# A helical minibinder against the terminase subunit Nu1

A methionine in a target loop lies against both helices of the starting binder, beside a largely nonpolar stretch of helical surface. The target is the Nu1 subunit of terminase, a phage DNA packaging protein, from Aquimonas, and the sequence may be one domain of it. The binder has 66 residues. All structures and outcomes here are computed predictions, not laboratory measurements.

Target: MPLSSGFLAGFDLGKPAPSQADFGLLVGLSQQHVSRLIAAGVLVEGASLREWVRAYTQRLRDTAADRARQSSPELQRERLGLLRARAEGLRMRNAERMAELAPVAVMDALLVKTGARIAPILAAIAPRLRAELPHLQHNPAAYAAIAQTVAKAVAVARDMRREAVDSGDDDNEPAGSDLEFPRDEP

Starting binder: MWKRYRKLLKKYHKEIIAYLEEVLEELIEVSDNPEAIKDFKELIKEIKEEFKEVQKLVKELEKKSS

The two are predicted to dock like this:
Amino acid sequence: MPLSSGFLAGFDLGKPAPSQADFGLLVGLSQQHVSRLIAAGVLVEGASLREWVRAYTQRLRDTAADRARQSSPELQRERLGLLRARAEGLRMRNAERMAELAPVAVMDALLVKTGARIAPILAAIAPRLRAELPHLQHNPAAYAAIAQTVAKAVAVARDMRREAVDSGDDDNEPAGSDLEFPRDEP
Amino acid sequence: MWKRYRKLLKKYHKEIIAYLEEVLEELIEVSDNPEAIKDFKELIKEIKEEFKEVQKLVKELEKKSS
Repeated sequence: MPLSSGFLAGFDLGKPAPSQADFGLLVGLSQQHVSRLIAAGVLVEGASLREWVRAYTQRLRDTAADRARQSSPELQRERLGLLRARAEGLRMRNAERMAELAPVAVMDALLVKTGARIAPILAAIAPRLRAELPHLQHNPAAYAAIAQTVAKAVAVARDMRREAVDSGDDDNEPAGSDLEFPRDEP
Repeated sequence: MWKRYRKLLKKYHKEIIAYLEEVLEELIEVSDNPEAIKDFKELIKEIKEEFKEVQKLVKELEKKSS
């Protein structure tokens, strides 16, 4: 019985795991690789598809963490935050396919959600750079310039919304007015 | 409507990346820590990939509805 792309679209995560080959097709691994994950105890034979997906995604996170040990730990945490935001963006895509009848509301929500996920990542940049780089700790003018530039990027991310259009055409409202600052609530 | 969303996302992407590249230039001038500079370049790259992925998904949704 073939496990076609239709099966993948409606896959029941509570069912027992499919064959090793079918799971491999789902996550982009060879059957031999899936067999090794079972032998290593990462995937438990007889467990549900949900449990296999959870175990495999945890292994991917662990592998990313091992590579991060060769670089700044704080900046690697920011990279992991971006990877999580990417995964949530894919979930939003699925919701938008189901909600095509209200595209304006979906567009506004997607813009706001994208900005809300990026803003804290950007806001962490300046303090992390200061903590990691002695030259910034001892050069307050350089730190202030970096922090100010990062704050501009944060403001862009926090203000992502449907009403901002092509800057060459609709850039008639100055940013940074008092109207913008009081709406900067967490 | 998806076309307007792509334009807005592209505008926001360009502004954020321009500021982050400005920060990178300042870091290179004030720091001799090549690992921190490398990690910041990778952060910029990850943000670029995030915006590209969202743009690709929106293009796919736009094609489906047309």

The methionine is target M160. Each step applies mutations to the template, the best binder so far, and is compared with it.

## The middle of the binder helices

Step 1, I16A with E50V: a worse binder in the prediction. In the template, I16 of helix 1 rests against target V156 and A157, while E50 of helix 2 has no steady partner. The variant cannot be placed reliably on the target. Shrinking I16 plausibly removes nonpolar packing, though the two mutations are not separated. The template is unchanged.

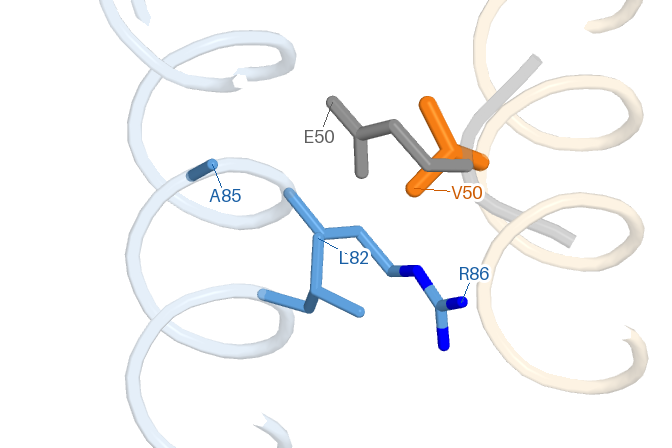
E50V laid onto the earlier pose near target L82, A85 and R86, with the old side chain gray, the new one orange and target residues blue. Each close-up shows one of several predicted models, with close polar atoms joined by dashes; a bond that most other predictions lack is treated as absent in the text.

From what the model says, Y12F with Y19R (step 2) likely has little effect on binding. The pose shifts. Lacking a hydroxyl, F12 gives up the hydrogen bond to the backbone of target R161; it keeps target V156 and M160 and trades L111 for D159. R19 still lies along target T149, K152 and A153 but leaves V156, its long aliphatic stem perhaps standing in for the ring. Neither mutation is kept.

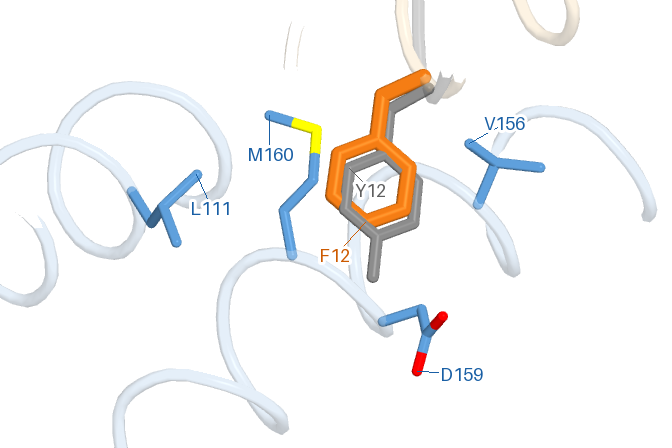
Y12F beside target L111, V156, D159 and M160, with the old binder laid onto the new pose.

In step 3, the combination of Y19W, E22Q and L27M lowers predicted affinity. These helix 1 positions originally meet the target around T149 (Y19 and E22) and at L129 (L27). No dependable pose emerges for the variant, so contacts cannot identify the cause. The set is discarded.

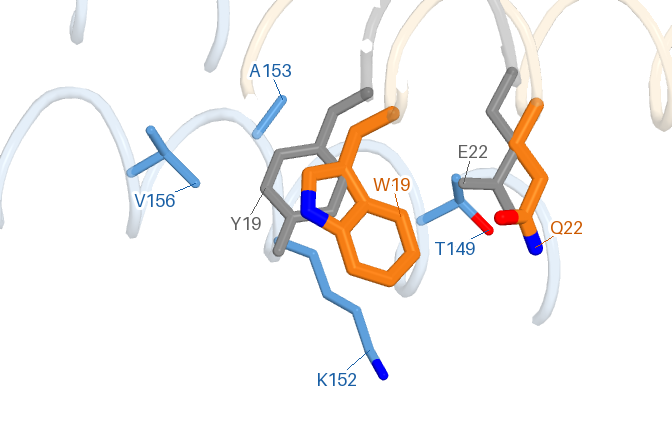
Y19W and E22Q with target T149, K152, A153 and V156.

With E50I and V54A in step 4, the modelled association with the target seems to improve. Neither helix 2 position had a steady contact before. In a shifted pose, I50 meets target R117 and I118, and A54 meets target L110. Binder Y5 gains a hydrogen bond to target D108, while Y12 loses its bond to the R161 backbone. Isoleucine probably suits this nonpolar patch better than a carboxylate, and the smaller alanine may let the helix settle closer. This variant becomes the template.

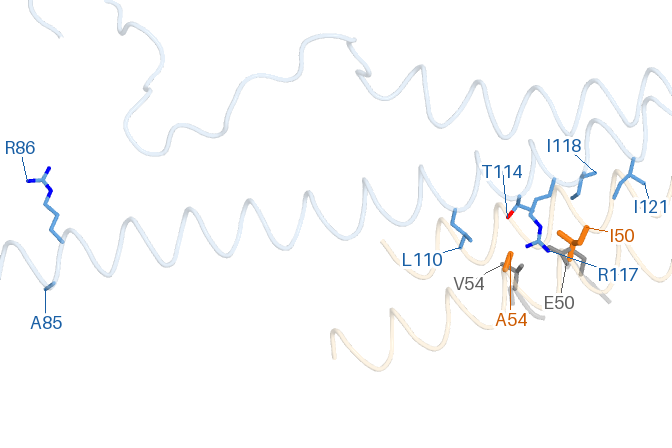
E50I and V54A among target L110, T114, R117, I118 and I121.

Step 5, F40P with I47K: a far worse predicted binder. F40 had covered target I125, and I47 had nestled among target I118, I121 and L122. The model finds no convincing placement for the variant. Proline can disrupt helix 2 and lysine brings a charge into a hydrophobic patch, so either could be responsible. Both are dropped.

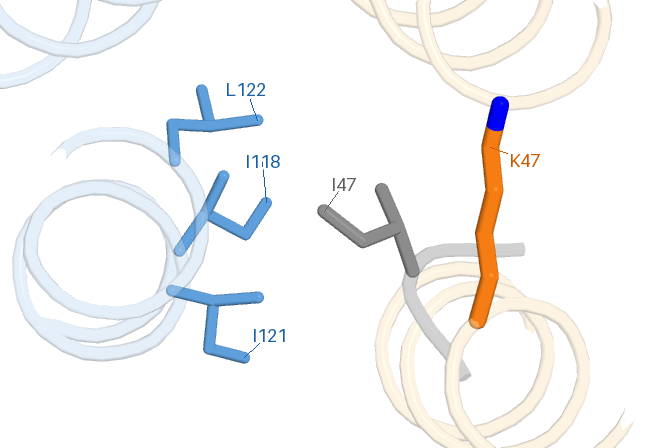
I47K laid onto the earlier pose, facing target I118, I121 and L122.

## Helix 1 along target T149 to M160

According to the model, Y12N with Y19L (step 6) likely diminishes binding. N12 retains target V156 and M160 but loses L111, D159 and a hydrogen bond to E163, and L19 no longer reaches target V156. Binder K11 gains a salt bridge to target E163, but F51 and A54 lose contact with target M160 and L110. Replacing both rings at once may leave too little surface covered. The template stands.

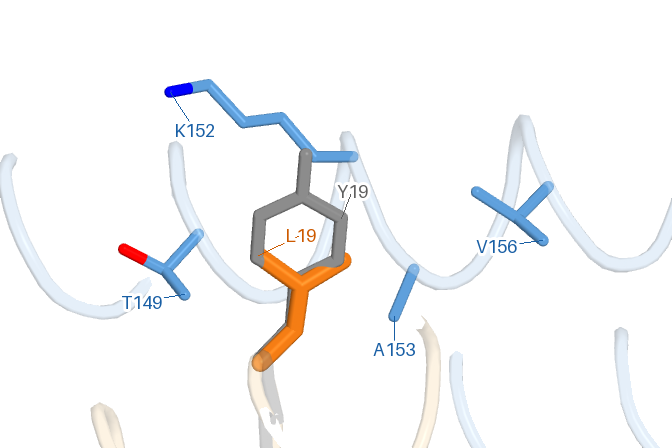
Y19L against target T149, K152, A153 and V156, with the old binder laid onto the new pose.

The pairing of I16W and L61Y in step 7 reduces computed affinity. W16 adds target I118 and A153 to the isoleucine's partners, L122, V156 and A157, and Y61 rests on target V106, which leucine only grazed. However, the pose shifts, and binder Y12, E15 and Y19 lose target D159, V156 and K152, respectively. The bulky indole may displace its neighbors, offsetting its own added contacts. Neither mutation is retained.

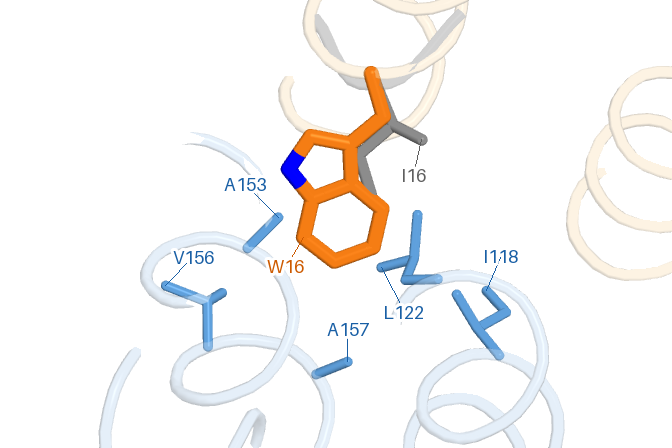
I16W among target I118, L122, A153, V156 and A157, with the old binder laid onto the new pose.

With L9M and Y19W in step 8, the predicted association seems to deteriorate sharply. L9 had touched target L111, and Y19 had spanned target T149 to V156; the variant's position is too uncertain to read new contacts. Both variants carrying Y19W fare poorly, suggesting that tryptophan is too large here, although it is never tested alone. The pair is set aside.

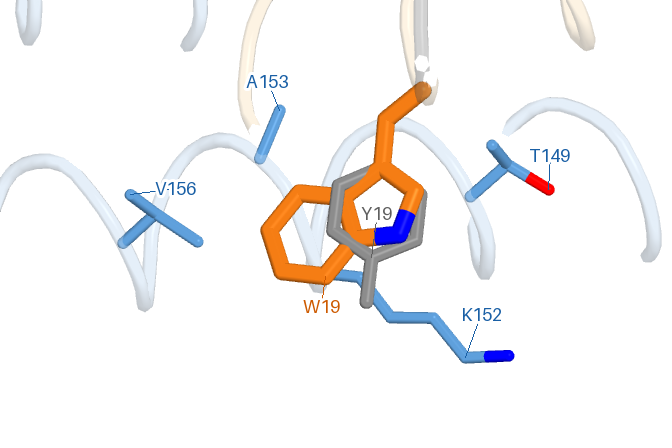
Y19W laid onto the earlier pose over target T149, K152, A153 and V156.

## The binder turn and helix 1

Step 9, V30E with N33D: a better binder, as computed. At the end of helix 1, E30 keeps the valine's contact with target A142 but not its backbone hydrogen bond to target H135. In the loop, D33 touches target L133 as asparagine did. No contacts are gained, so they do not explain the result; acidic side chains may simply suit this turn. Both mutations enter the template.

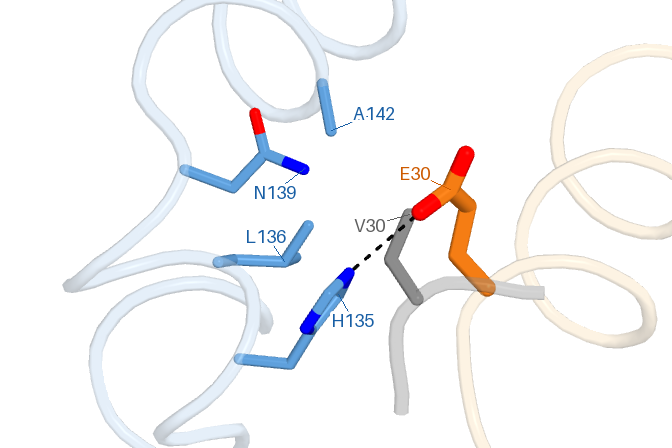
V30E near target H135, L136, N139 and A142.

The model indicates that Y12N, V23I and E49Q together (step 10) likely enhance binding. N12 leaves target L111, touches V156 and M160, and hydrogen-bonds to the backbone of M160 where tyrosine bonded to that of R161. The longer I23 extends from target T149 to I146 and V150, while position 49 stays without a steady partner. Helix 2 also gains contacts, from I47, A54 and V58 to target L122, T114 and L110. Y12N also appeared in the poorer variant of step 6, so its value may depend on context, such as keeping Y19, or the gain may come from its companions. All three are carried forward.

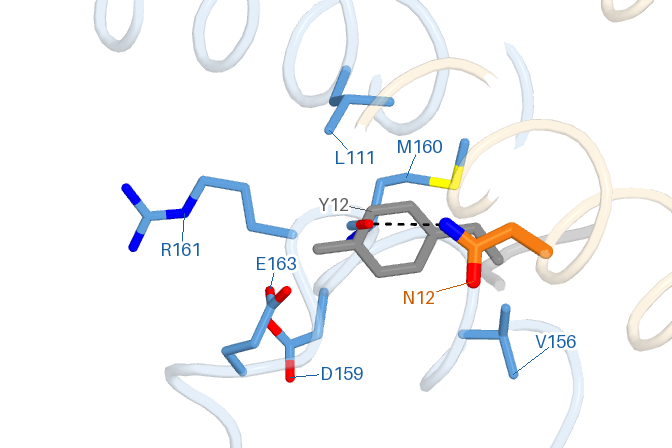
Y12N beside target L111, V156, D159, M160, R161 and E163.

## The binder termini and nearby helical faces

In step 11, introducing Y5F and L8F greatly lowers predicted affinity. Y5 had lain against target M107 and L111 while hydrogen-bonding to D108, and L8 had touched target E163. No trustworthy pose results. F5 cannot make that bond, and F8 may crowd the target loop, but their effects are not distinguished. The template is kept.

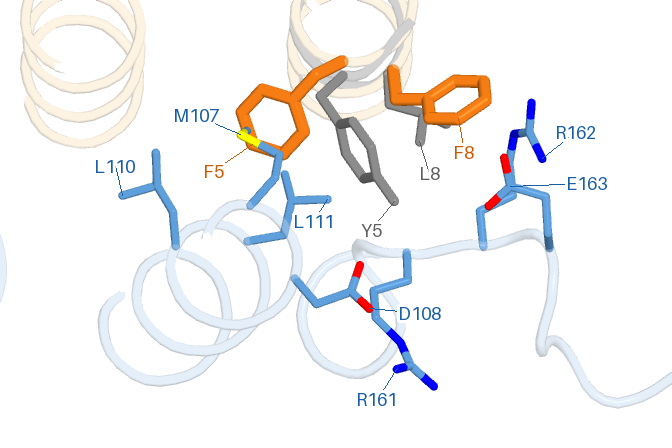
L8F and Y5F laid onto the earlier pose near target M107, D108, L111 and E163.

With Y5N, E22M and F51P in step 12, the computed association seems to deteriorate severely. The variant has no well-defined placement. It lacks the rings that covered target M107 and L111 (Y5) and target I118 and M160 (F51), and it carries a proline within helix 2, all plausible causes. E22 had only brushed target T149. None of the three is adopted.

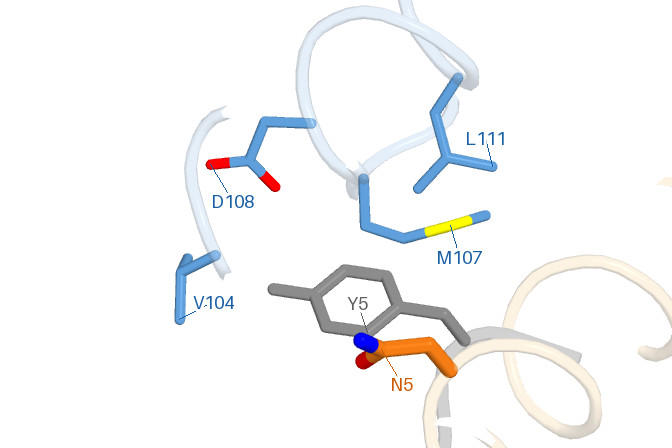
Y5N laid onto the earlier pose near target V104, M107, D108 and L111.

Step 13, L8I with L61M: a worse binder by prediction. I8 adds target L111 to its contact with E163, and M61 settles against target V106 and M107, where leucine had only skimmed V106 and L110. Meanwhile, binder R4 loses its salt bridge to target E163, and N12 its bond to the M160 backbone. These polar losses may outweigh the added packing. The template remains.

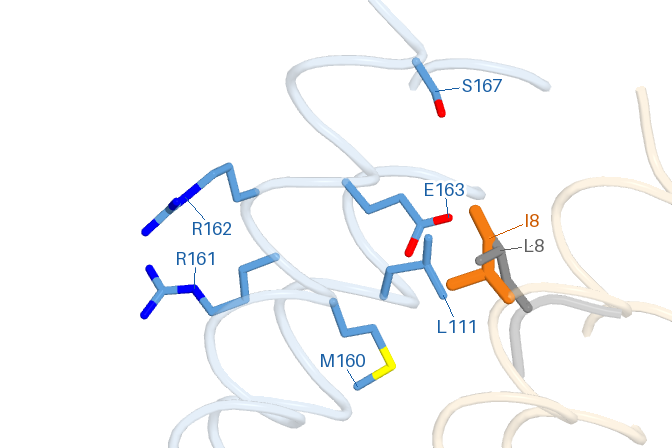
L8I near target L111, M160, R161, R162 and E163.

By the model's account, Y5I, E15R and E26Q together (step 14) likely leave binding about the same. I5 keeps target M107 and L111 without the hydrogen bond to D108. R15 loosens from target V156, while Q26 moves closer to target I146. The D108 bond thus appears dispensable, at least here, which makes its loss a doubtful explanation for step 11. These mutations are not carried forward.

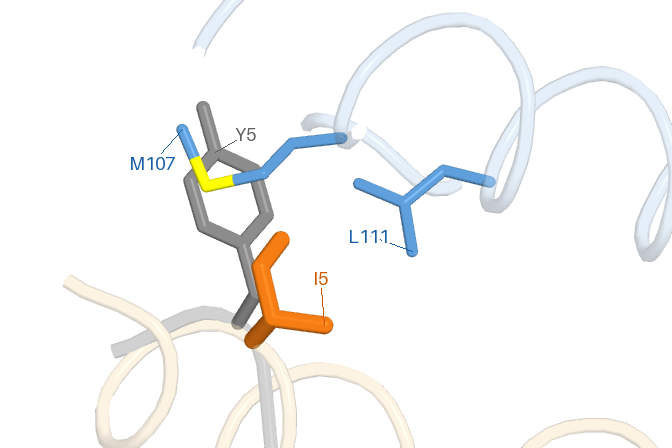
Y5I against target M107 and L111, with the old binder laid onto the new pose.

In step 15, N12Y combined with E15F sharply reduces modelled affinity. The restored tyrosine regains target L111 and hydrogen-bonds to target E163 in place of the M160 backbone, while F15 scarcely reaches target V156, which glutamate had contacted. The salt bridge from binder R4 disappears, as do contacts from A54 and V58 to target T114 and L110. Two neighboring rings may disturb the seating of both helices. The template is unchanged.

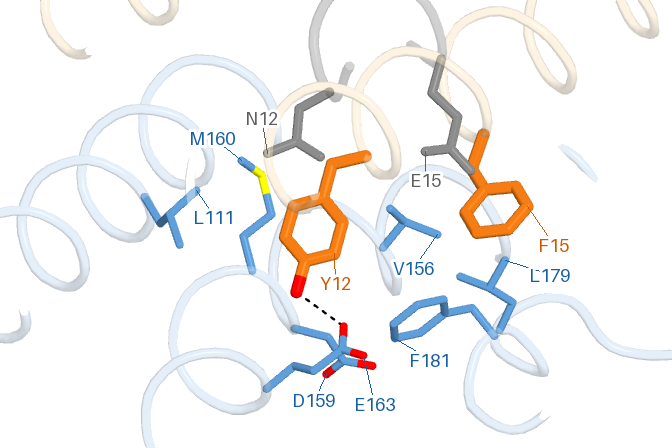
N12Y and E15F near target L111, V156, D159, M160 and E163.

With I50V and L57P in step 16, the predicted association seems to weaken. V50 preserves contact with target R117 and I118, but P57 loses the leucine's hold on target L110. Binder V58 also leaves L110, and Y5 loses its bond to target D108, despite a new salt bridge from binder K7 to target D170. Distortion of helix 2 by proline is the likelier cause. Both are rejected.

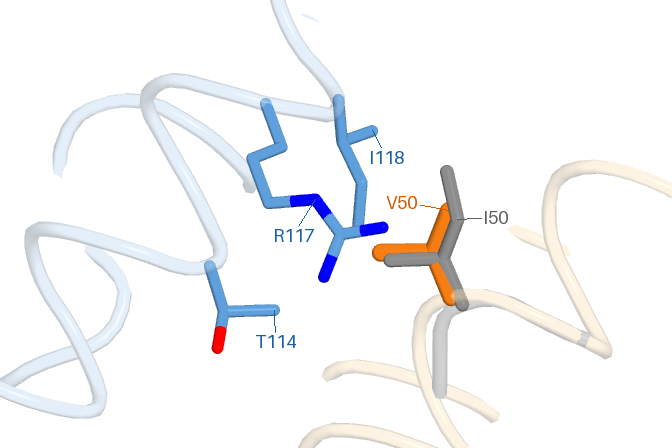
I50V beside target T114, R117 and I118, with the old binder laid onto the new pose.

Step 17, W2Y with K3D: a better predicted binder. Y2 touches target M107 as tryptophan did, and position 3 has no steady partner before or after, so contacts do not account for the gain. Aspartate near the start of helix 1 may interact favorably with the helix dipole. Both mutations are kept.

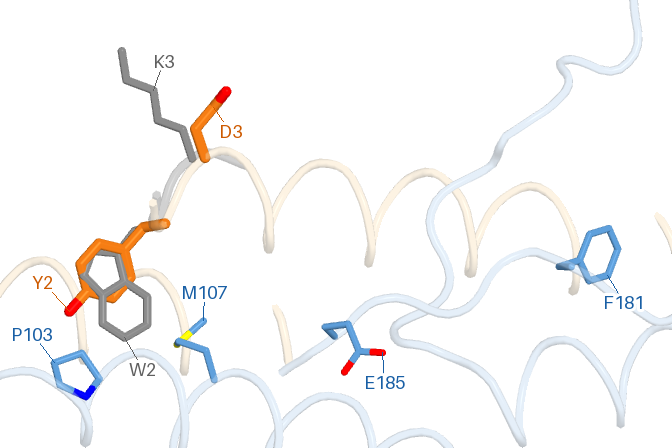
W2Y and K3D near target P103, M107, F181 and E185.

## What the predictions favor at this site

The step 17 variant is the best overall, ranking far above the start with a confidently predicted interface. It carries W2Y, K3D, Y12N, V23I, V30E, N33D, E49Q, E50I and V54A.

Final binder: MYDRYRKLLKKNHKEIIAYLEEILEELIEESDDPEAIKDFKELIKEIKQIFKEAQKLVKELEKKSS

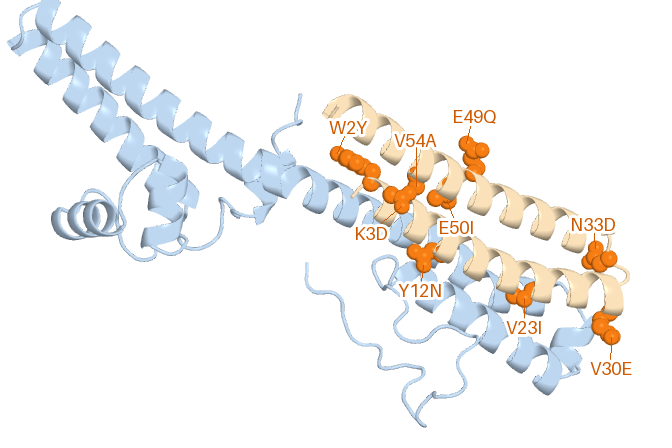
The final complex, with the target pale blue, the binder pale orange and side chains that differ from the start as orange spheres.

The predictions favor two unbroken helices presenting a continuous nonpolar face. On helix 2, F40, L43, I47, I50 and F51 cover the target from I118 to I125, followed by a small A54 at target T114 and aliphatic L57 and V58 at target L110. On helix 1, medium-sized aliphatic residues at 16, 20 and 23 meet target L122, I146 and V156, and Y19 lies across target T149, K152 and A153. Position 5 suits tyrosine, or isoleucine in the one combination tried, against target M107 and L111.

Polar residues fit at the margins: binder N12 bonds to the target M160 backbone, binder R4 and E53 pair with target E163 and R117, and the turn accepts acidic residues.

Because mutations come in groups, the cautions are inferences. The predictions disfavor proline in helix 2, charge at 47, alanine or tryptophan at 16, tryptophan at 19, and added aromatic bulk at 8 or at 12 and 15 together, especially where one side chain's new contacts come at the expense of its neighbors'.